A nanobody against a Clostridium estertheticum SH3b domain-containing protein

The starting design was a 125-residue nanobody that sat with its CDR2 loop against the strands of an SH3b domain-containing protein from Clostridium estertheticum, and its CDR3 loop on the neighbouring surface. Every structure and binding effect described here was predicted by computation, and none was measured.

Target sequence, possibly a single domain of the protein: MNYNNSTSIANKYVQVLGSVVKQPVVSKVQDGVTTSIVNIKTGASTTSSIQGKLANKTKIEIMGKVGNFYKISYSGKIGYVSNQYVKITTK

Starting design: EVQLVESGGGLVQAGGSLRLFCAASGFTISDYRFAWLRQAPGKRREWVAYINRFGNTLFADSVRDRFTISRDNAKNTVSLQMNSLKPEDTAIYFCAAIRGPRGGYIDYENNYEHWGQGTQVTVSS

Computed backbone of the complex, before any changes:
């Protein structure tokens, strides 16, 4: 499987209708809901700085996954939340 | 049947403001995510702003702090408020929509299903 990027789409582009297709990023946008108050990190690491919080039961759009963190939009920019505090709600 | 129509473009002095509108017809926007993209003369079209179905937003670095994006599901419109405009913001601005949580990535223009024809913004120095 050659498709493993979520939002780095500018670096991977489709040359369609030929012999080579640059893959779209394999991660899809999904819906989720927080299952507790959760910190929004500046990076996908437990040691990254906190840039905000989401309340429990907050609906979010998941734009990718890096390790154990979901990538989200927050206040006009990218943030990361631990996936342990998010339930996926899309089917 | 589905259409997106942009409006609100025009000529404005540097430092001024404009508000663009994207009116949708033939579908209800509540299930859609939206982006604004722009194309300056001689340049590739670039992503500018995004709003998801829950109202969360994302901006290109060059416009963050100056632009805001909002949606009004009751009026079936998306808008882009552009403040502190610079000559570098001169471009044709396009509204684009993609359905649901399933789909491609927000900054990959080929994932957007519906496009407006664009509205011209010209910022004079």
């Amino acid at each position: 499987m050659n498709y493993n990027n979520s939002t780095s789409i500018a670096n991977k582009y489709v040359q369609v209708l030929g012999s080579v297709v640059k893959q779209p990023v394999v991660s899809k946008v999904q819906d989720g809901v927080t299952t507790s108050i959760v910190n929004i990190k500046t990076g996908a690491s437990t040691t990254s700085s906190i840039q905000g919080k989401l309340a429990n039961k907050t609906k979010i759009e998941i734009m990718g996954k890096v390790g154990n963190f979901y990538k989200i939009s927050y206040s006009g920019k990218i943030g990361y939340v631990s996936n342990q505090y998010v339930k996926i709600t899309t089917k | 049947e589905v259409q997106l129509v942009e409006s609100g473009g025009g000529l404005v002095q540097a430092g001024g403001s404009l508000r663009l509108f994207c009116a949708a017809s033939g579908f209800t926007i509540s299930d859609y995510r939206f982006a604004w993209l722009r194309q300056a003369p001689g340049k590739r079209r670039e992503w500018v702003a995004y709003i998801n179905r829950f109202g969360n937003t994302l901006f290109a670095d060059s416009v963050r702090d100056r632009f805001t994006i909002s949606r009004d599901n009751a009026k079936n419109t998306v808008s882009l408020q552009m403040n502190s405009l610079k000559p570098e913001d001169t471009a044709i601005y396009f509204c684009a929509a993609i359905r649901g949580p399933r789909g491609g990535y927000i900054d990959y223009e080929n994932n957007y299903e519906h496009w407006g024809q664009g509205t011209q913004v010209t910022v004079s120095s």

Residues are numbered sequentially along each chain, without an antibody numbering scheme, and belong to the binder unless marked as the target's. Target E61 formed a salt bridge with R33 of CDR1, took a hydrogen bond from Y50 and lay against N52. R53 paired with target D31, while F54 rested on target D31, K59 and I60. T57 and F59 made backbone hydrogen bonds to target G76, and between them L58 nestled against target S73, K77 and I78. In CDR3, P101 met target Q30, D31 and T90, Y105 lay along target V25 to S27, and I106, D107 and Y108 touched target M63, I9 and Y13 respectively. Each trial made one change to the best design so far.

Trial 1 changed N to S at position 56, in CDR2, and the modelled interaction got stronger. The asparagine had only grazed target K59 and S73, whereas serine settled against target S73. Its short, polar side chain probably fitted that part of the strand more comfortably. S56 was carried forward.

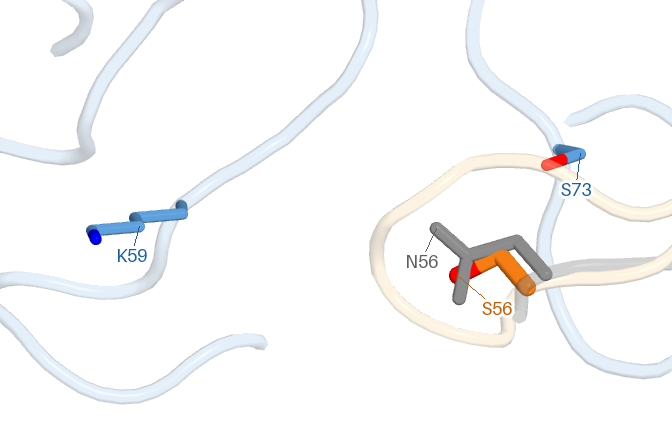
N to S at position 56 beside target K59 and S73, with the old side chain in gray, the new one in orange and target residues in blue. Each close-up shows one of several predicted models, with close polar atoms joined by dashes; the text counts only contacts that most of the models share.

Trial 2 changed L to H at position 58, in CDR2, and scored far below the best design so far. Leucine had fitted against target S73, K77 and I78, and with histidine the binder could not be placed reliably. A flat, polar ring was probably a poor substitute for an aliphatic group beside an isoleucine and the carbon chain of a lysine. L58 stayed.

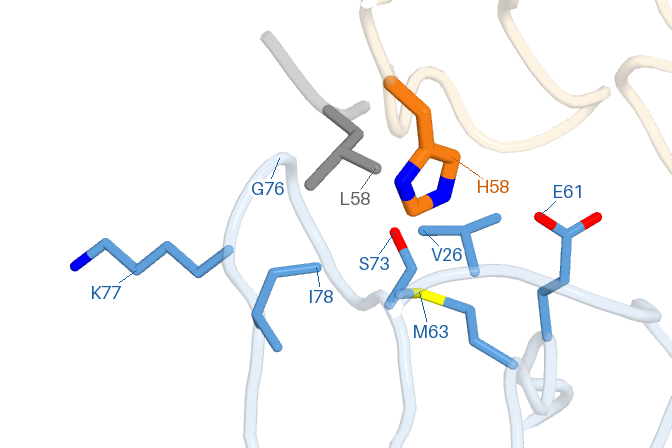
L to H at position 58, with target residues including M63, S73, K77 and I78.

In trial 3, T to L at position 57, also in CDR2, made the design less likely to bind, by the model. The backbone-to-backbone hydrogen bond with target G76 survived, but the bond from the threonine side chain to that glycine was lost. The binder shifted, and D107 came against target I9. Leucine lacks both threonine's hydroxyl and its branch next to the backbone, and this trial alone could not separate the two. The change was dropped.

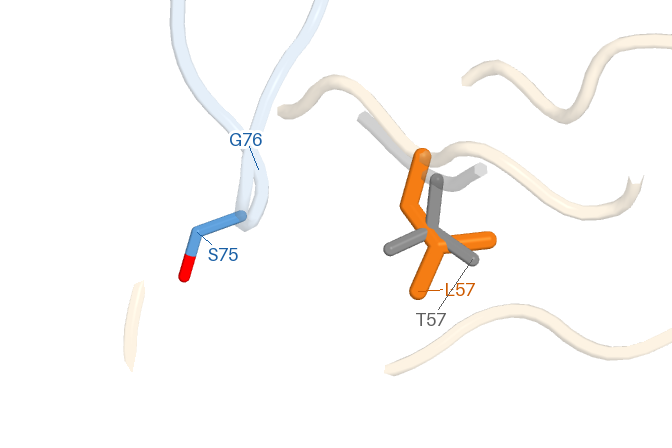
T to L at position 57, next to target S75 and G76.

Trial 4 changed P to H at position 101, in CDR3, and scored about level with the best design so far. Proline had rested on target Q30, D31 and T90. With the binder repositioned, histidine leaned on target K28 and made a backbone hydrogen bond with target V29. One set of contacts appeared to compensate for the other, and P101 was retained.

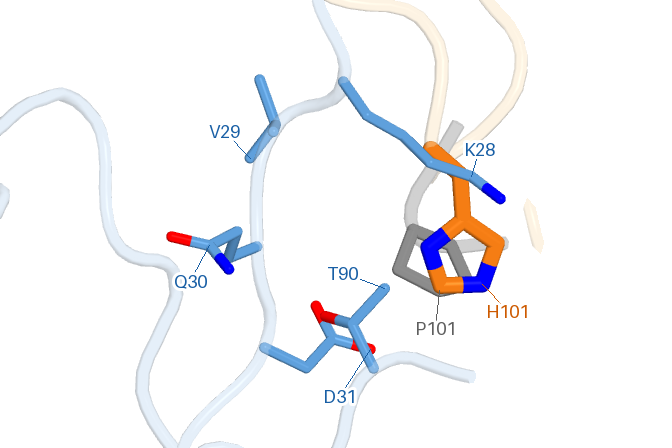
P to H at position 101, shown with target K28, V29, Q30, D31 and T90.

With L to Y at position 58 in trial 5, the modelled interaction got much weaker. Leucine's fit against target S73, K77 and I78 gave way to a complex too uncertain to interpret. Tyrosine offers plenty of nonpolar surface, but its long, rigid ring and hydroxyl tip may not have suited the space that leucine filled. Leucine was kept.

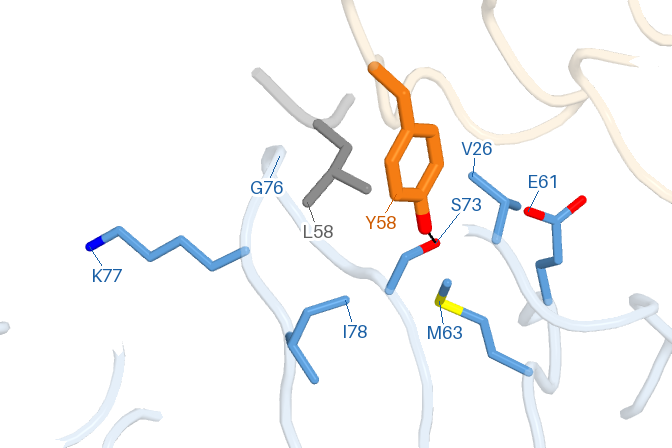
L to Y at position 58, amid target residues including S73, G76, K77 and I78.

Trial 6, N to K at position 52 in CDR2, was far inferior by the score. Asparagine had lain against target E61, and the lysine variant found no dependable binding position. A positive charge near a glutamate might look attractive, but R33 and Y50 already engaged target E61, possibly leaving little room for a long, charged newcomer. N52 remained.

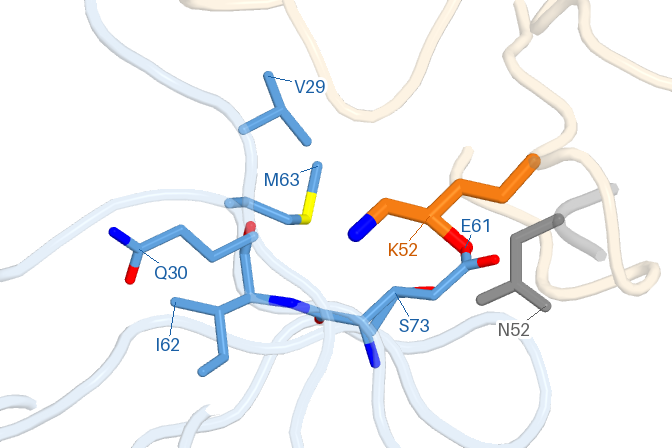
N to K at position 52, with target E61 and nearby residues including V29, M63 and S73.

Trial 7 changed F to W at position 59, in CDR2, and the modelled interaction got weaker. Tryptophan preserved the backbone hydrogen bond and packing with target G76 and added contact with target S75, while D107 touched target I9. However, framework residue R64 lost its hydrogen bond to the backbone of target G76. The larger ring may have disturbed the arrangement around this loop by more than its extra contact repaid. F59 stayed.

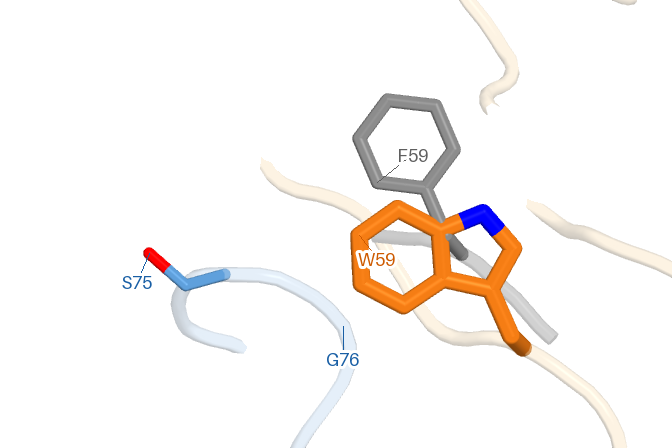
F to W at position 59, alongside target S75 and G76.

In trial 8, D to Y at position 107, in CDR3, scored above the best design so far. Aspartate had only brushed target T7 in that design, and tyrosine made no lasting contact, so the local contacts did not explain the result. The binder did move, with S56 gaining hydrogen bonds to the side chain and backbone of target S73, and R102 a backbone hydrogen bond with target V29. The benefit may therefore have been indirect. Y107 was carried forward.

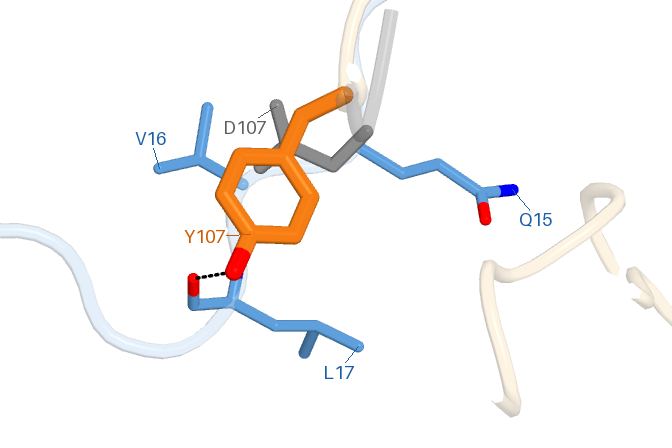
D to Y at position 107, with the old binder laid onto the new pose and target Q15, V16 and L17 drawn.

Trial 9 changed F to R at position 54, in CDR2, leaving the design much less likely to bind, by the model. The phenyl ring had covered target D31, K59 and I60, whereas the arginine variant had no trustworthy placement. Arginine could in principle pair with the aspartate, but it removed a broad nonpolar face and would bring positive charge near the lysine, either of which could explain the loss. F54 was kept.

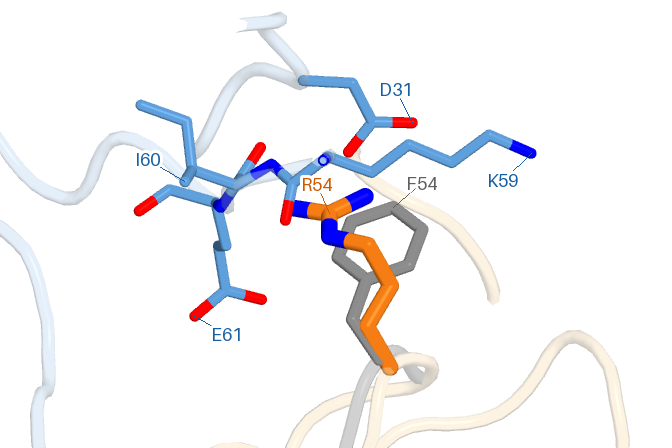
F to R at position 54, with the variant laid onto the earlier design's pose beside target D31, K59, I60 and E61.

After R to K at position 33, in CDR1, the modelled interaction in trial 10 was essentially unchanged. Lysine kept the salt bridge with target E61 but gave up arginine's contact with target V29. As the binder shifted, Y50 lost its packing against target E61, P101 its contact with target D31, and R102 its backbone bond with target V29. The tolerance of these losses suggested that charge mattered more here than exact shape. R33 was left in place.

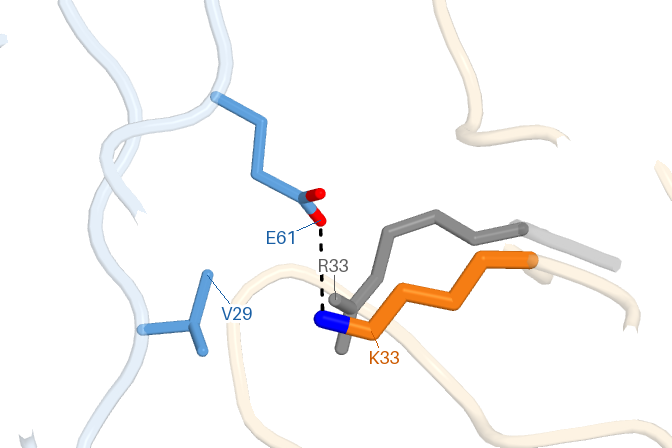
R to K at position 33, near target V29 and E61.

Trial 11 changed Y to V at position 108, in CDR3, and was neither superior nor inferior by the score. Tyrosine had no persistent partner at this stage, and valine only skimmed target I9 in a shifted complex. Little seemed to depend on either side chain, and Y108 stayed.

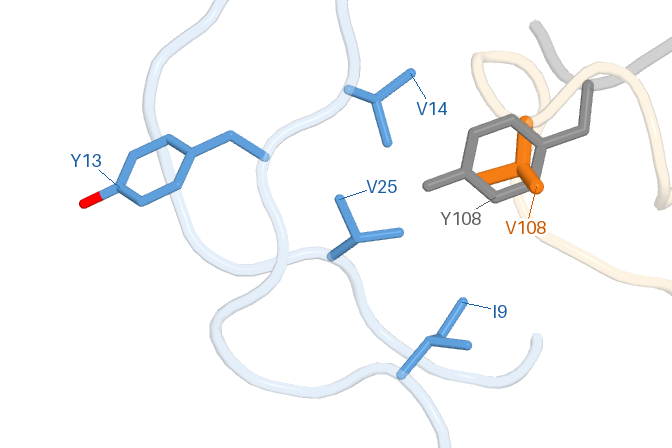
Y to V at position 108, shown with target I9, Y13, V14 and V25.

In trial 12, L to Q at position 58 scored far below the best design so far. Leucine by then touched target M63 as well as S73, K77 and I78, and glutamine yielded no reliable complex. Because glutamine is flexible and close to leucine in size, ring bulk alone could not account for the results at this position. Together with histidine and tyrosine, it pointed to a need for a nonpolar side chain of about leucine's shape. The change was discarded.

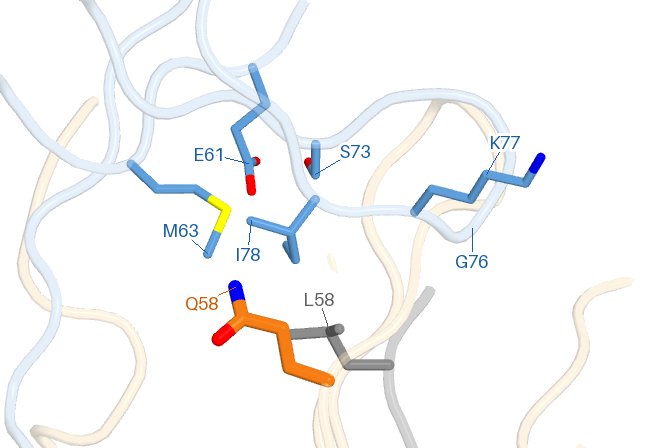
L to Q at position 58, with target E61, M63, S73, G76, K77 and I78.

Trial 13 changed N to I at position 52, and the modelled interaction became far weaker. Asparagine had sat against target E61, but with isoleucine the binder's position was unresolved. A branched hydrocarbon offers a carboxylate no polar partner. Taken with the lysine result, this suggested a preference for a compact, neutral, polar residue, and N52 was retained.

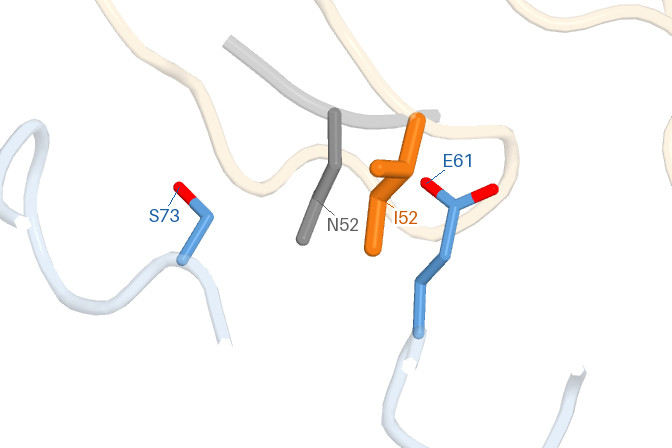
N to I at position 52, beside target E61 and S73.

Trial 14, R to E at position 102 in CDR3, was superior by the score. Arginine had made a backbone hydrogen bond with target V29, lain against target T90 and K91, and bonded to the backbone of that lysine. Glutamate held no stable contact. The binder shifted, G103 lost its backbone bond with target V29, and P101 gained contact with target V29 and Q30. Better seating of the proline may have helped, as may reversing a positive charge near target K28 and K91, although no new salt bridge appeared. E102 was carried forward.

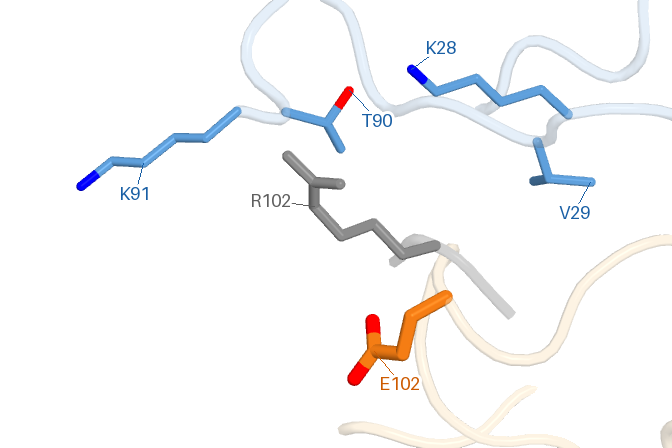
R to E at position 102, with target K28, V29, T90 and K91.

Trial 15 changed T to V at position 57 and scored on a par with the best design so far. As with leucine, the binder shifted, the backbone-to-backbone bond with target G76 persisted and the side-chain bond disappeared. The hydroxyl therefore seemed dispensable. Valine shares threonine's size and its branching at the beta carbon, which favors an extended backbone and may explain why it was tolerated where leucine was not. T57 stayed.

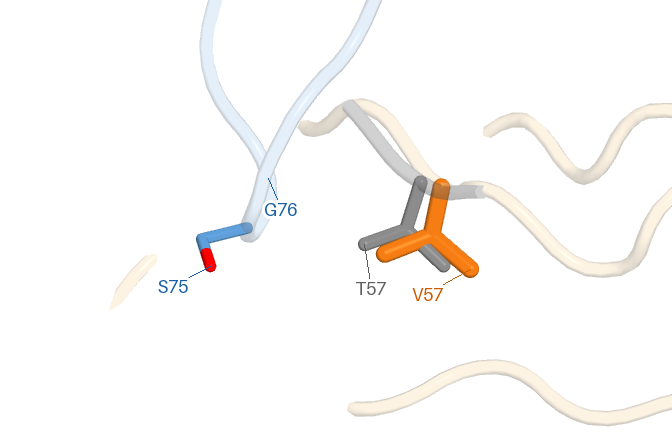
T to V at position 57, alongside target S75 and G76.

With Y to K at position 50, in CDR2, the trial 16 design was far less likely to bind, by the model. Tyrosine had both pressed against target E61 and hydrogen-bonded to it. Lysine found no consistent partner, the binder moved, and I106 lost contact with target M63. The ring probably held its hydroxyl in a position that a flexible amine could not reproduce, despite the complementary charge. Y50 was kept.

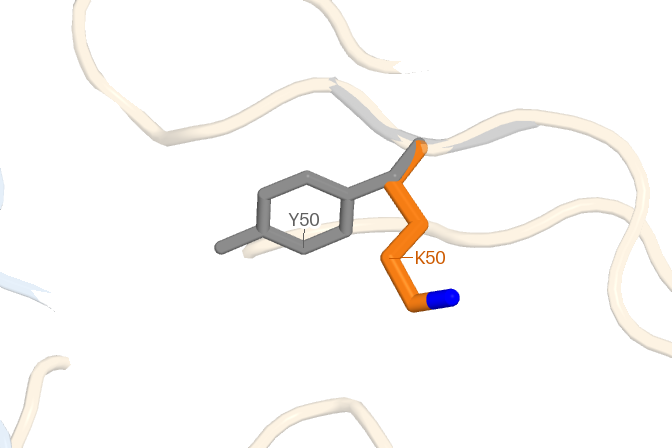
Y to K at position 50, with the old binder laid onto the new pose and no target residue close enough to be drawn.

Trial 17 changed S to Q at position 56, and the modelled interaction stayed about as strong. Serine's packing and hydrogen bonds with target S73 were exchanged for a hydrogen bond to the backbone of target K59, and I106 came away from target M63. Both a short and a long polar side chain could apparently find a partner here, where the original asparagine had made only glancing contact. S56 remained.

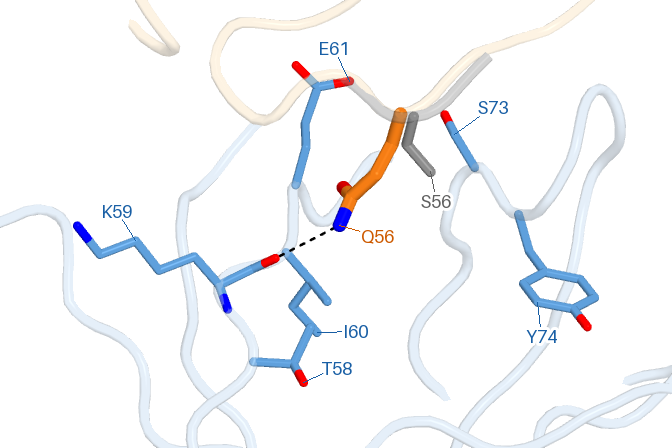
S to Q at position 56, with target residues including K59, E61 and S73.

The best design overall came from trial 14 and combined N to S at position 56, D to Y at position 107 and R to E at position 102. It scored far above the starting design, and its interface was predicted with moderate confidence.

Final design: EVQLVESGGGLVQAGGSLRLFCAASGFTISDYRFAWLRQAPGKRREWVAYINRFGSTLFADSVRDRFTISRDNAKNTVSLQMNSLKPEDTAIYFCAAIRGPEGGYIYYENNYEHWGQGTQVTVSS

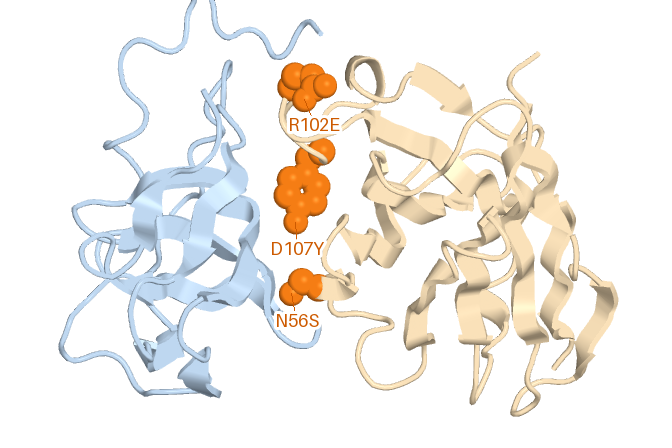
The whole final complex, with the target in pale blue, the binder in pale orange and the side chains that differ from the start as orange spheres.

Against this target, the predictions favored an interface carried mainly by CDR2. They preferred aliphatic leucine at position 58 against target M63, S73, K77 and I78, and a nonpolar ring at 54 across target D31 and K59 to E61. Around target E61 they favored tyrosine at 50, compact asparagine at 52 and a positive charge, arginine or lysine, at 33. The backbone bonds to target G76 were best accompanied by a small beta-branched residue at 57 and phenylalanine at 59, with a hydrogen-bonding serine or glutamine at 56. The salt bridge from R53 to target D31 and the contacts of R64, Y105 and I106 were present in the final design, but those positions were never varied.

In CDR3 the predictions allowed more freedom, tolerating the alternatives tried at 101 and 108 and preferring tyrosine to aspartate at 107 and glutamate to arginine at 102, apparently for indirect reasons. They argued against polar side chains at 58, with or without a ring, and against lysine at 50 or 52, isoleucine at 52, arginine at 54, leucine at 57 and tryptophan at 59. Near the target's acidic residues, they consistently favored preserving the fit of CDR2 over adding positive charge.